A binder for spore coat protein B from Bacilli faces a surface where oily and charged side chains lie side by side, spread over strands and loops. Covering the oily ones releases water, but any charge buried along with them needs a partner. All structures and outcomes here were computed by a structure prediction model rather than measured, and real binding may differ.

The target: MNKKTILSLVDKVVKVDRGGPESRVGKVLAAKDDYFILLTEDDGIIYYNIQHIKSITYNSKKQMDFNVVIPRDFEYIQADDFKGVLEKLSLHWVKINRGGPETLEGVMDVVTDEVITIVANEEIIHLAMFHIRNISYGVKIEKTKDTKNNNAKKEAKTEAKTDTNNQENTN

The starting design, a 66-residue minibinder: MTKEEKKKRIKEYEEFVKITEQDLKNNREDPDSPILGGMTDEEYDKMLQRYLTAMRFRIKTLKAEL

Modelled complex:
């Protein structure tokens, strides 16, 4: 698979590979020399090593179903090459070769030209760079969870009970 | 890895553990609907707990190697 083919598919919904547990449907966000980025409905953002892609399919007559709304300020990791992506994923929780029989999930520790190190449970796992077919990380979109709204809701609730009730402090 | 590199890495990991502990607390105190990005609040909570387990283990092994 080459960059030129993938670049022509940016912003289109495609099927990566023809089936099996690692096959995914998603929107191509970007293409680089040795990797591309796929946004999926169920697995978030997946970075694919172009060397390992068997096929990529676009239906010119019928748009594949894709029901994800990307927030305007959505940011995700990008780099000039695949190794650069892995380096930027240092200390992130990652999932490697998602869907396959040897899928790995853990903390990205060390990245070199030939080997990466993943820490999971009480294991330190050395994985050959060449055998990384795809990688993803948990993207947390900005939310209102960390805002002051929780305190405002608590205060409004107390005022609504008026003068006689104890203040109900919830989470 | 040299002794100084191990010490630097331990300090970095300890900082990320503290950040992650705070993220876990924040996520539990606001049990609202799932955050966008393909992960529910429950899935995110589990991921943060697994992160802490792995990082605390790695810190322990690095300290034992000093």
């Amino acid at each position: 698979m080459n960059k030129k083919t993938i670049l022509s598919l940016v912003d289109k919904v495609v099927k990566v590979d023809r089936g099996g547990p690692e096959s995914r449907v998603g929107k191509v966000l970007a293409a680089k020399d040795d990797y591309f980025i796929l946004l999926t409905e169920d697995d978030g953002i997946i970075y694919y090593n172009i060397q390992h892609i068997k096929s990529i399919t676009y239906n010119s007559k019928k748009q594949m179903d894709f029901n994800v709304v990307i927030p305007r300020d959505f940011e995700y990791i990008q780099a000039d090459d695949f190794k650069g992506v892995l380096e930027k994923l240092s200390l992130h929780w990652v999932k490697i070769n998602r869907g396959g029989p040897e899928t790995l999930e853990g903390v990205m520790d060390v990245v070199t030209d030939e080997v990466i190190t993943i820490v999971a449970n009480e294991e330190i796992i050395h994985l050959a760079m060449f055998h990384i077919r795809n990688i993803s990380y948990g993207v947390k979109i900005e939310k209102t969870k960390d805002t002051k709204n929780n305190n405002a809701k608590k205060e409004a609730k107390t005022e609504a009970k008026t003068d006689t009730n104890n203040q109900e402090n919830t989470n | 890895m040299t002794k100084e590199e191990k010490k630097k890495r331990i300090k970095e990991y300890e900082e990320f553990v503290k950040i992650t502990e705070q993220d876990l607390k924040n996520n539990r105190e606001d049990p609202d609907s799932p955050i966008l990005g393909g992960m529910t609040d429950e899935e995110y909570d589990k991921m943060l707990q697994r992160y802490l387990t792995a990082m605390r283990f790695r810190i322990k092994t690095l300290k034992a190697e000093l």

The binder had two helices joined by a loop. Its first helix met target L91 and D109, its second lay across target W93, V107, V119 and I124, and its loop touched target K140. Each candidate was made from the baseline, the best design up to that point.

The first candidate changed S to P at position 33, a loop residue with no steady target contact. Predicted affinity was higher, and this became the baseline. The proline only grazed target K140, but binder D32 gained a salt bridge and a hydrogen bond to that lysine. Proline restricts the backbone, which may have helped position the loop.

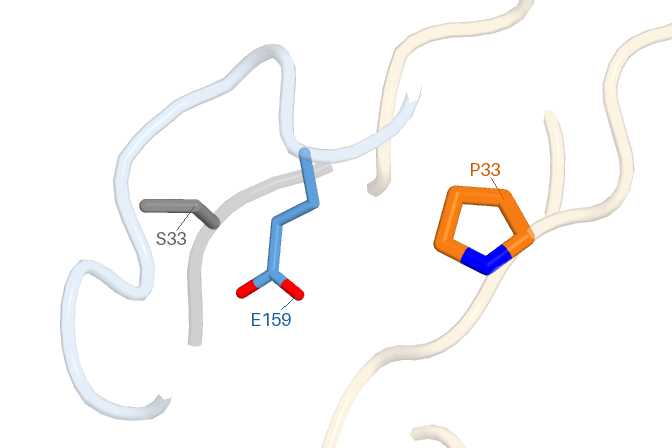
S to P at position 33 with target E159, showing the old side chain in gray, the new in orange and the target in blue. These views use one predicted model apiece and draw its polar contacts as dashes; the description keeps to bonds found in a majority of the models.

Next came L to P at position 36, where the loop's leucine brushed target G138. Computed binding went down. The proline met target V68, while the loop lost its salt bridge to target K140 and a backbone hydrogen bond to V139. A constrained backbone probably suited this spot poorly.

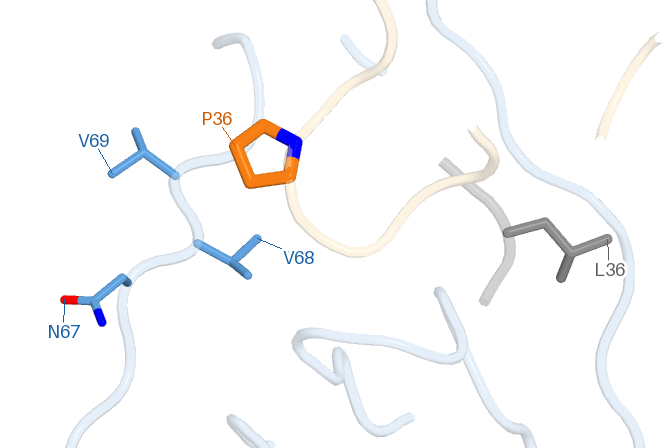
L to P at position 36, with target N67, V68 and V69.

Changing P to K at position 31 replaced a loop residue that had no regular partner on the target. The candidate was expected to be a weaker binder. Lysine found no partner either, and binder D32 lost its bonds to target K140, suggesting an indirect effect through this version of the loop.

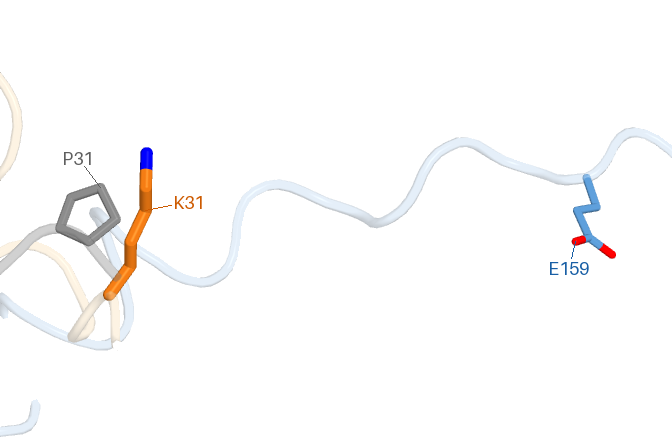
P to K at position 31, with target E159.

The leucine skimming target G138 was edited again, L to F at position 36. Predicted affinity was about the same, so leucine stayed. The ring lay against target L39, G44, V68 and F74, but this wider contact brought no clear advantage.

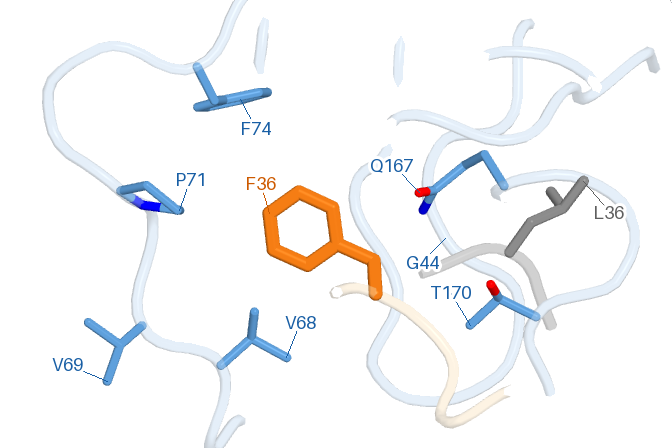
L to F at position 36, with target G44, V68 and F74.

In the second helix, R to W at position 50 replaced an arginine that rested on target W93 and formed a salt bridge with E105. Computed binding held level, and the edit was dropped. Tryptophan still covered target W93, perhaps well enough to offset the missing charge pair.

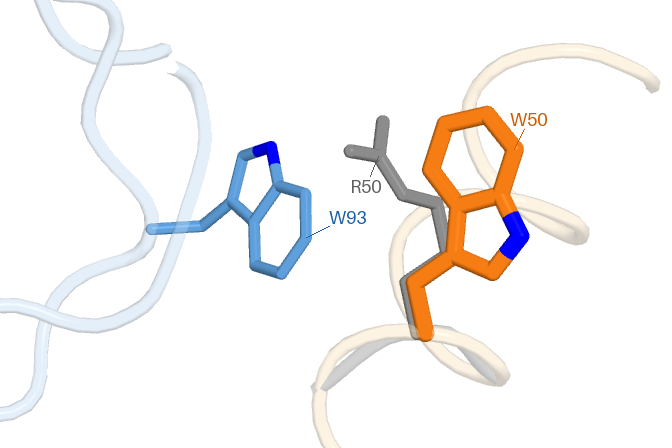
R to W at position 50, with target W93.

Further along, F to Q at position 57 removed a ring lying against target E122, E123 and I124. Predicted affinity was far lower. Glutamine reached only E122, and the binder also lost contacts with target L91 and K140. A polar amide was probably a poor cover for the oily I124.

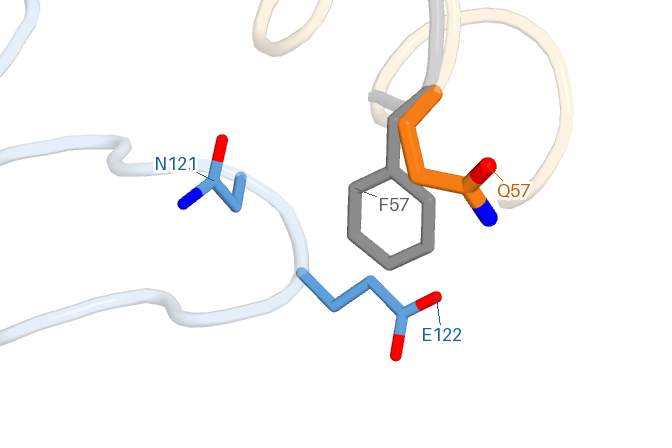
F to Q at position 57, with target N121 and E122.

The edit D to L at position 32 took away the aspartate bonded to target K140. It was computed to be roughly neutral and was not kept. Leucine made no lasting contact, but the first helix gained packing against target L91, V107 and D109, which may have compensated.

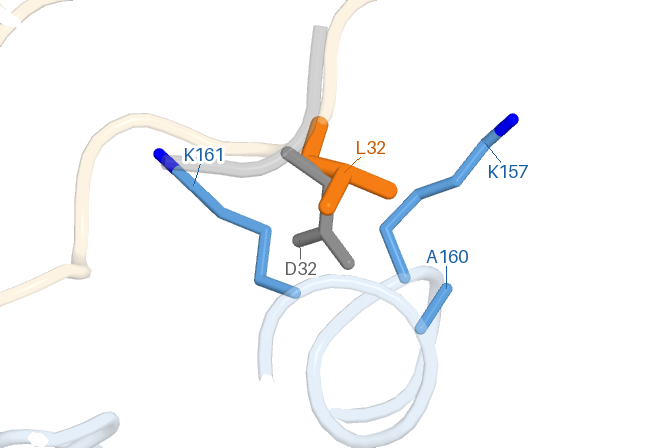
D to L at position 32, with target K157, A160 and K161.

With F to L at position 57, the ring on target E122, E123 and I124 was replaced again. Computed binding hardly moved, and phenylalanine remained. Like glutamine, leucine kept only E122, so its direct contacts did not explain the difference. Hydrophobic character may have mattered more than the ring itself.

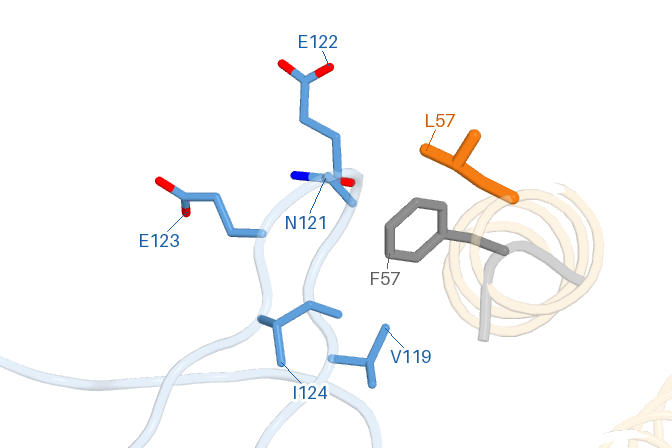
F to L at position 57, with target E122, E123 and I124.

One candidate combined E to Q at position 12, which touched target L91, with P to A at position 31, which had no stable contact. Predicted affinity was essentially unchanged, as was the baseline. Glutamine stayed on L91 and alanine grazed target K143. New packing by the first helix may have balanced contacts lost in the loop.

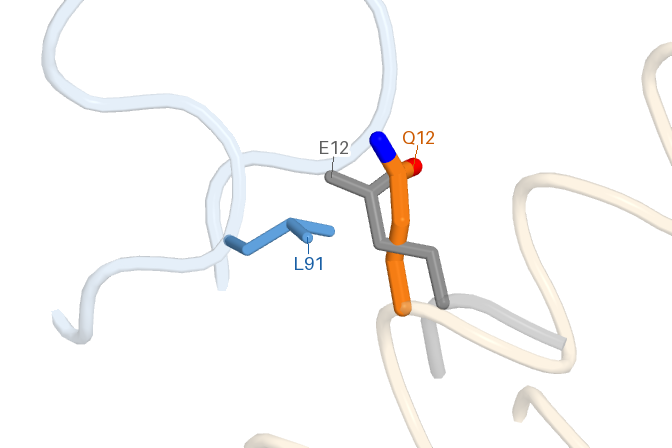
E to Q at position 12, with target L91.

Then came F to M at position 16, where a ring on the first helix pressed against target L91. Computed binding went up, giving a new baseline. Methionine touched L91 only lightly, while binder R9, Y13 and Y51 gained contacts with target L91, V107 and H92, respectively. A slimmer, flexible side chain may have let its neighbours settle closer.

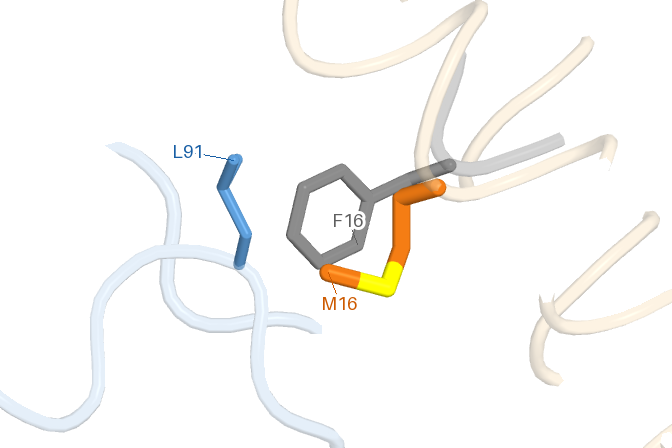
F to M at position 16, with target L91.

Swapping R to E at position 58 reversed the charge of a residue that paired with target D109 and lay across V119 and I124. This was computed to be strongly unfavorable. Glutamate still touched V119 but placed a negative charge near D109, probably turning attraction into repulsion.

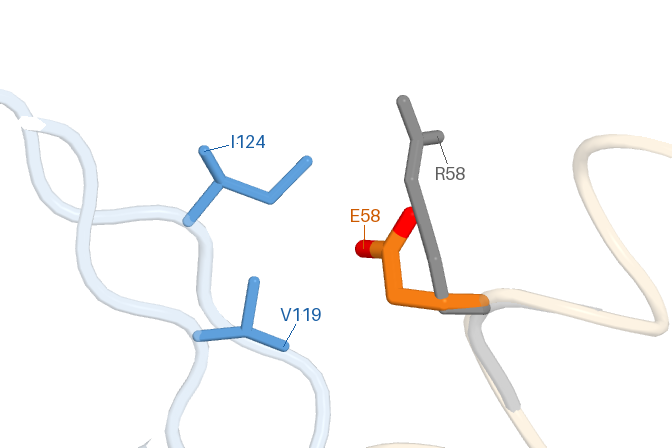
R to E at position 58, with target V119 and I124.

The next edit was L to Y at position 36, whose leucine by now sat among target L39, I45, F74 and I141. Predicted affinity was similar, and leucine was retained. Tyrosine rested on target K140 instead, and new backbone hydrogen bonds from the loop to target V139 and I141 possibly made up for the lost packing.

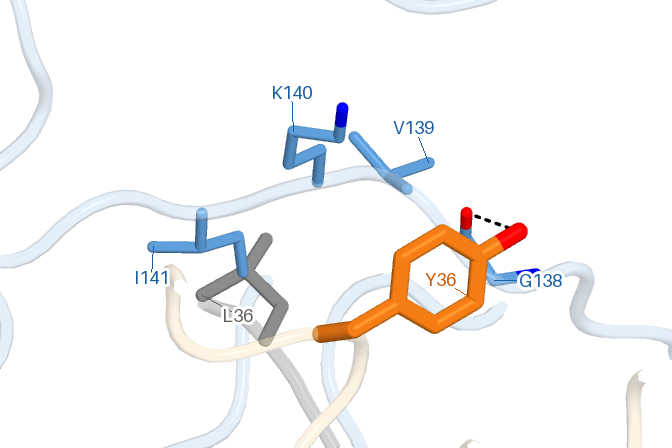
L to Y at position 36, with target V139, K140 and I141.

Two loop edits came together, P to K at position 31 and D to G at position 32. The proline had no steady partner, while the aspartate bonded to target K140. This candidate was expected to be a stronger binder, and both edits entered the baseline. Neither new residue held on to the target, but binder D23 took over the salt bridge to K140, binder P33 leaned on that lysine, and binder P34 made a backbone hydrogen bond with target I141. Glycine's flexibility may have allowed the rearrangement, though it was never tested alone.

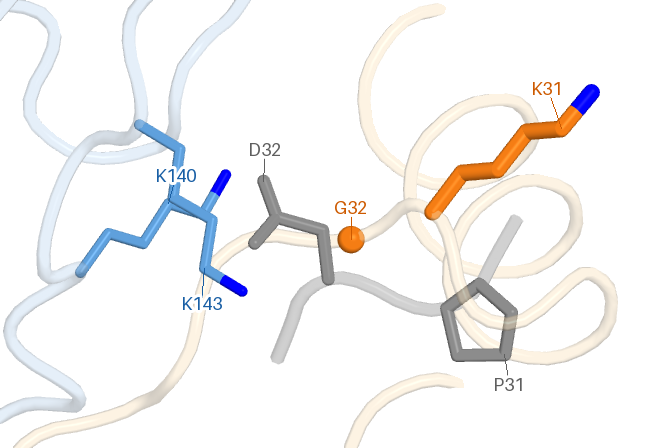
P to K at position 31 and D to G at position 32, with target K140 and K143.

Changing G to D at position 37 added a charge where the loop skimmed target E41 through G44. Computed binding stayed about level, so glycine remained. The aspartate formed salt bridges with target K95 and R98, a gain perhaps cancelled by the nearby acids or by binder L36 losing touch with target L39.

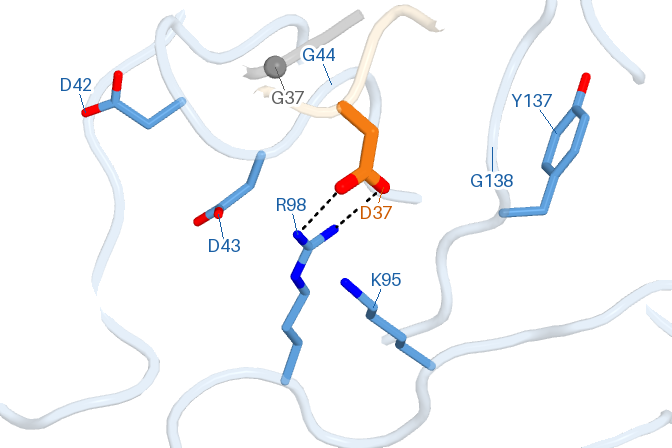
G to D at position 37, with target D42, D43, K95 and R98.

Another pair joined M to I at position 47, which lay on target W93, with R to Y at position 58, the salt bridge partner of target D109. Predicted affinity was much lower. Both residues kept their packing, but tyrosine offered D109 only a hydrogen bond. Losing the charge pair was a likely cause, consistent with the glutamate result, although the isoleucine could have contributed.

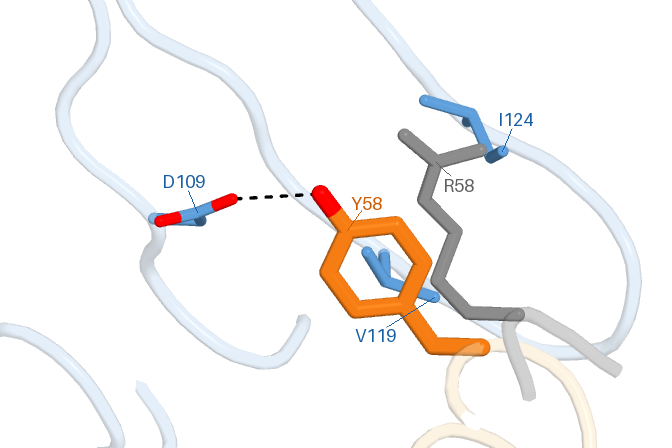
R to Y at position 58, with target D109, V119 and I124.

The edit Y to F at position 13 came with L to H at position 36. The tyrosine had hydrogen-bonded to target D109, and the leucine had nestled among target L39, G44, I45, F74, V139 and I141. Computed binding went down. Phenylalanine kept its packing without the hydrogen bond, while histidine bonded to the backbone of target T40 but left I45 and F74. Either loss could have been responsible.

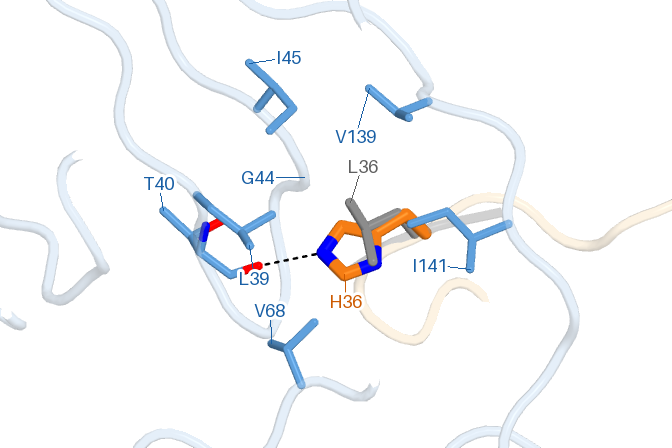
L to H at position 36, with target L39, T40, I45 and I141.

With M to W at position 16, a large ring replaced the methionine that grazed target L91. The result was expected to be a weaker binder. Tryptophan pressed on target L91 and H92, but binder R9 and Y13 lost packing they had gained with methionine, again suggesting that bulk here held the neighbours away.

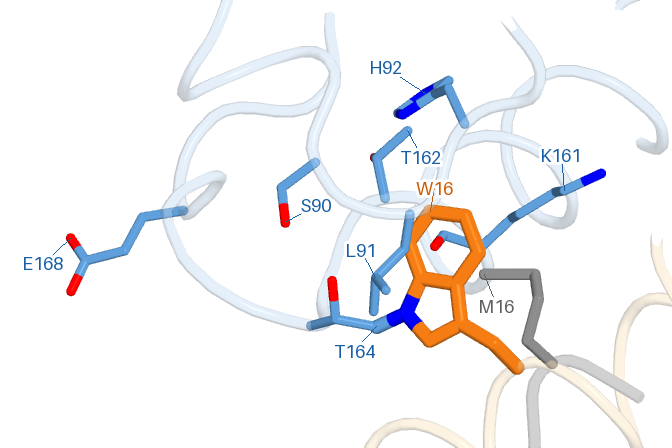
M to W at position 16, with target S90, L91 and H92.

Trimming I to V at position 19 shortened a first-helix residue with no consistent target contact. Predicted affinity barely changed, and the baseline stood. Valine made no steady contact either, so the missing methyl group probably mattered little.

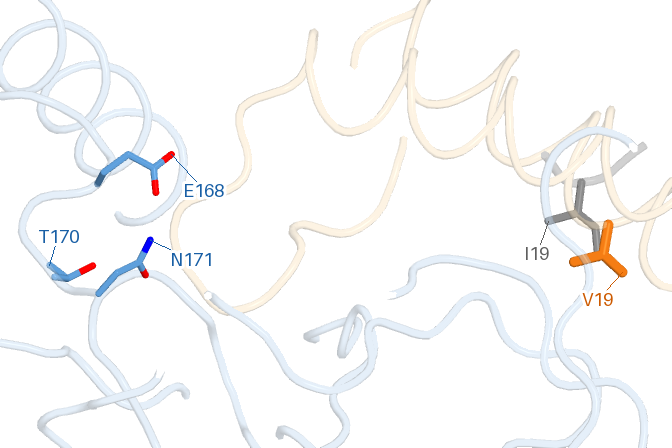
I to V at position 19, with target E168, T170 and N171.

A further candidate paired R to Q at position 50, which engaged target W93 and E105, with A to D at position 54, which sat on target V119. The pair was computed to be unfavorable. Glutamine kept W93 but lost the salt bridge, and aspartate hydrogen-bonded to the backbone of target N121 and E122. Placing a charge against V119 may have cost more than those bonds returned, but the two edits could not be separated.

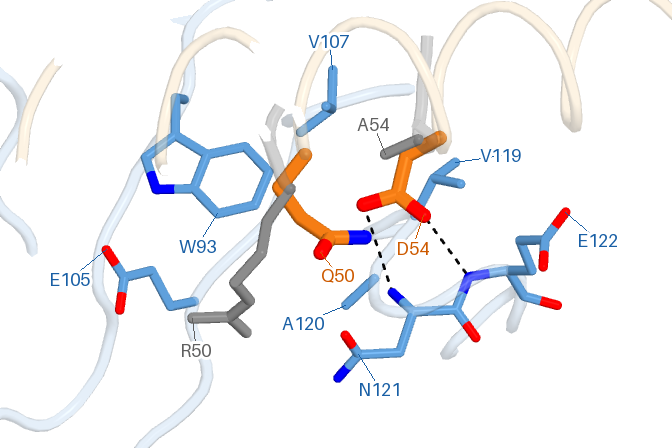
R to Q at position 50 and A to D at position 54, with target W93, E105, V119, N121 and E122.

The best design therefore carried four edits: F to M at position 16, P to K at position 31, D to G at position 32 and S to P at position 33. Its predicted affinity was far higher than the starting design's, and its interface was modelled with confidence.

Its sequence: MTKEEKKKRIKEYEEMVKITEQDLKNNREDKGPPILGGMTDEEYDKMLQRYLTAMRFRIKTLKAEL

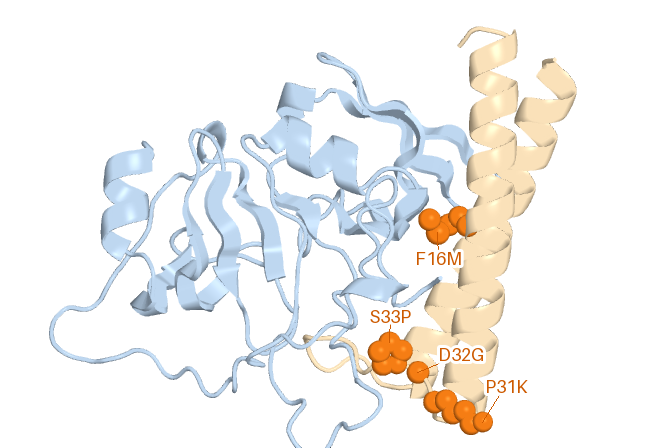
The final complex, with the target pale blue, the binder pale orange and the changed side chains as orange spheres.

The predictions favored a binder that covered the target's oily strands and paired with the acids beside them. Binder M47, R50, Y51, A54, M55 and F57 covered target W93, V107, V119 and I124, while binder R9, Y13 and R58 bonded to target D109. The clearest preferences were arginine at position 58, a hydrophobic residue such as phenylalanine or leucine at 57, and methionine over an aromatic ring at 16.

In the binder's loop, they favored proline at 33, lysine at 31 together with glycine at 32, and leucine at 36, where phenylalanine and tyrosine were also tolerated. They argued against an acid facing target D109, glutamine at 57, proline at 36 and tryptophan at 16. Extra contacts at an edited residue were a poor guide, since each predicted gain came with new contacts made by other residues.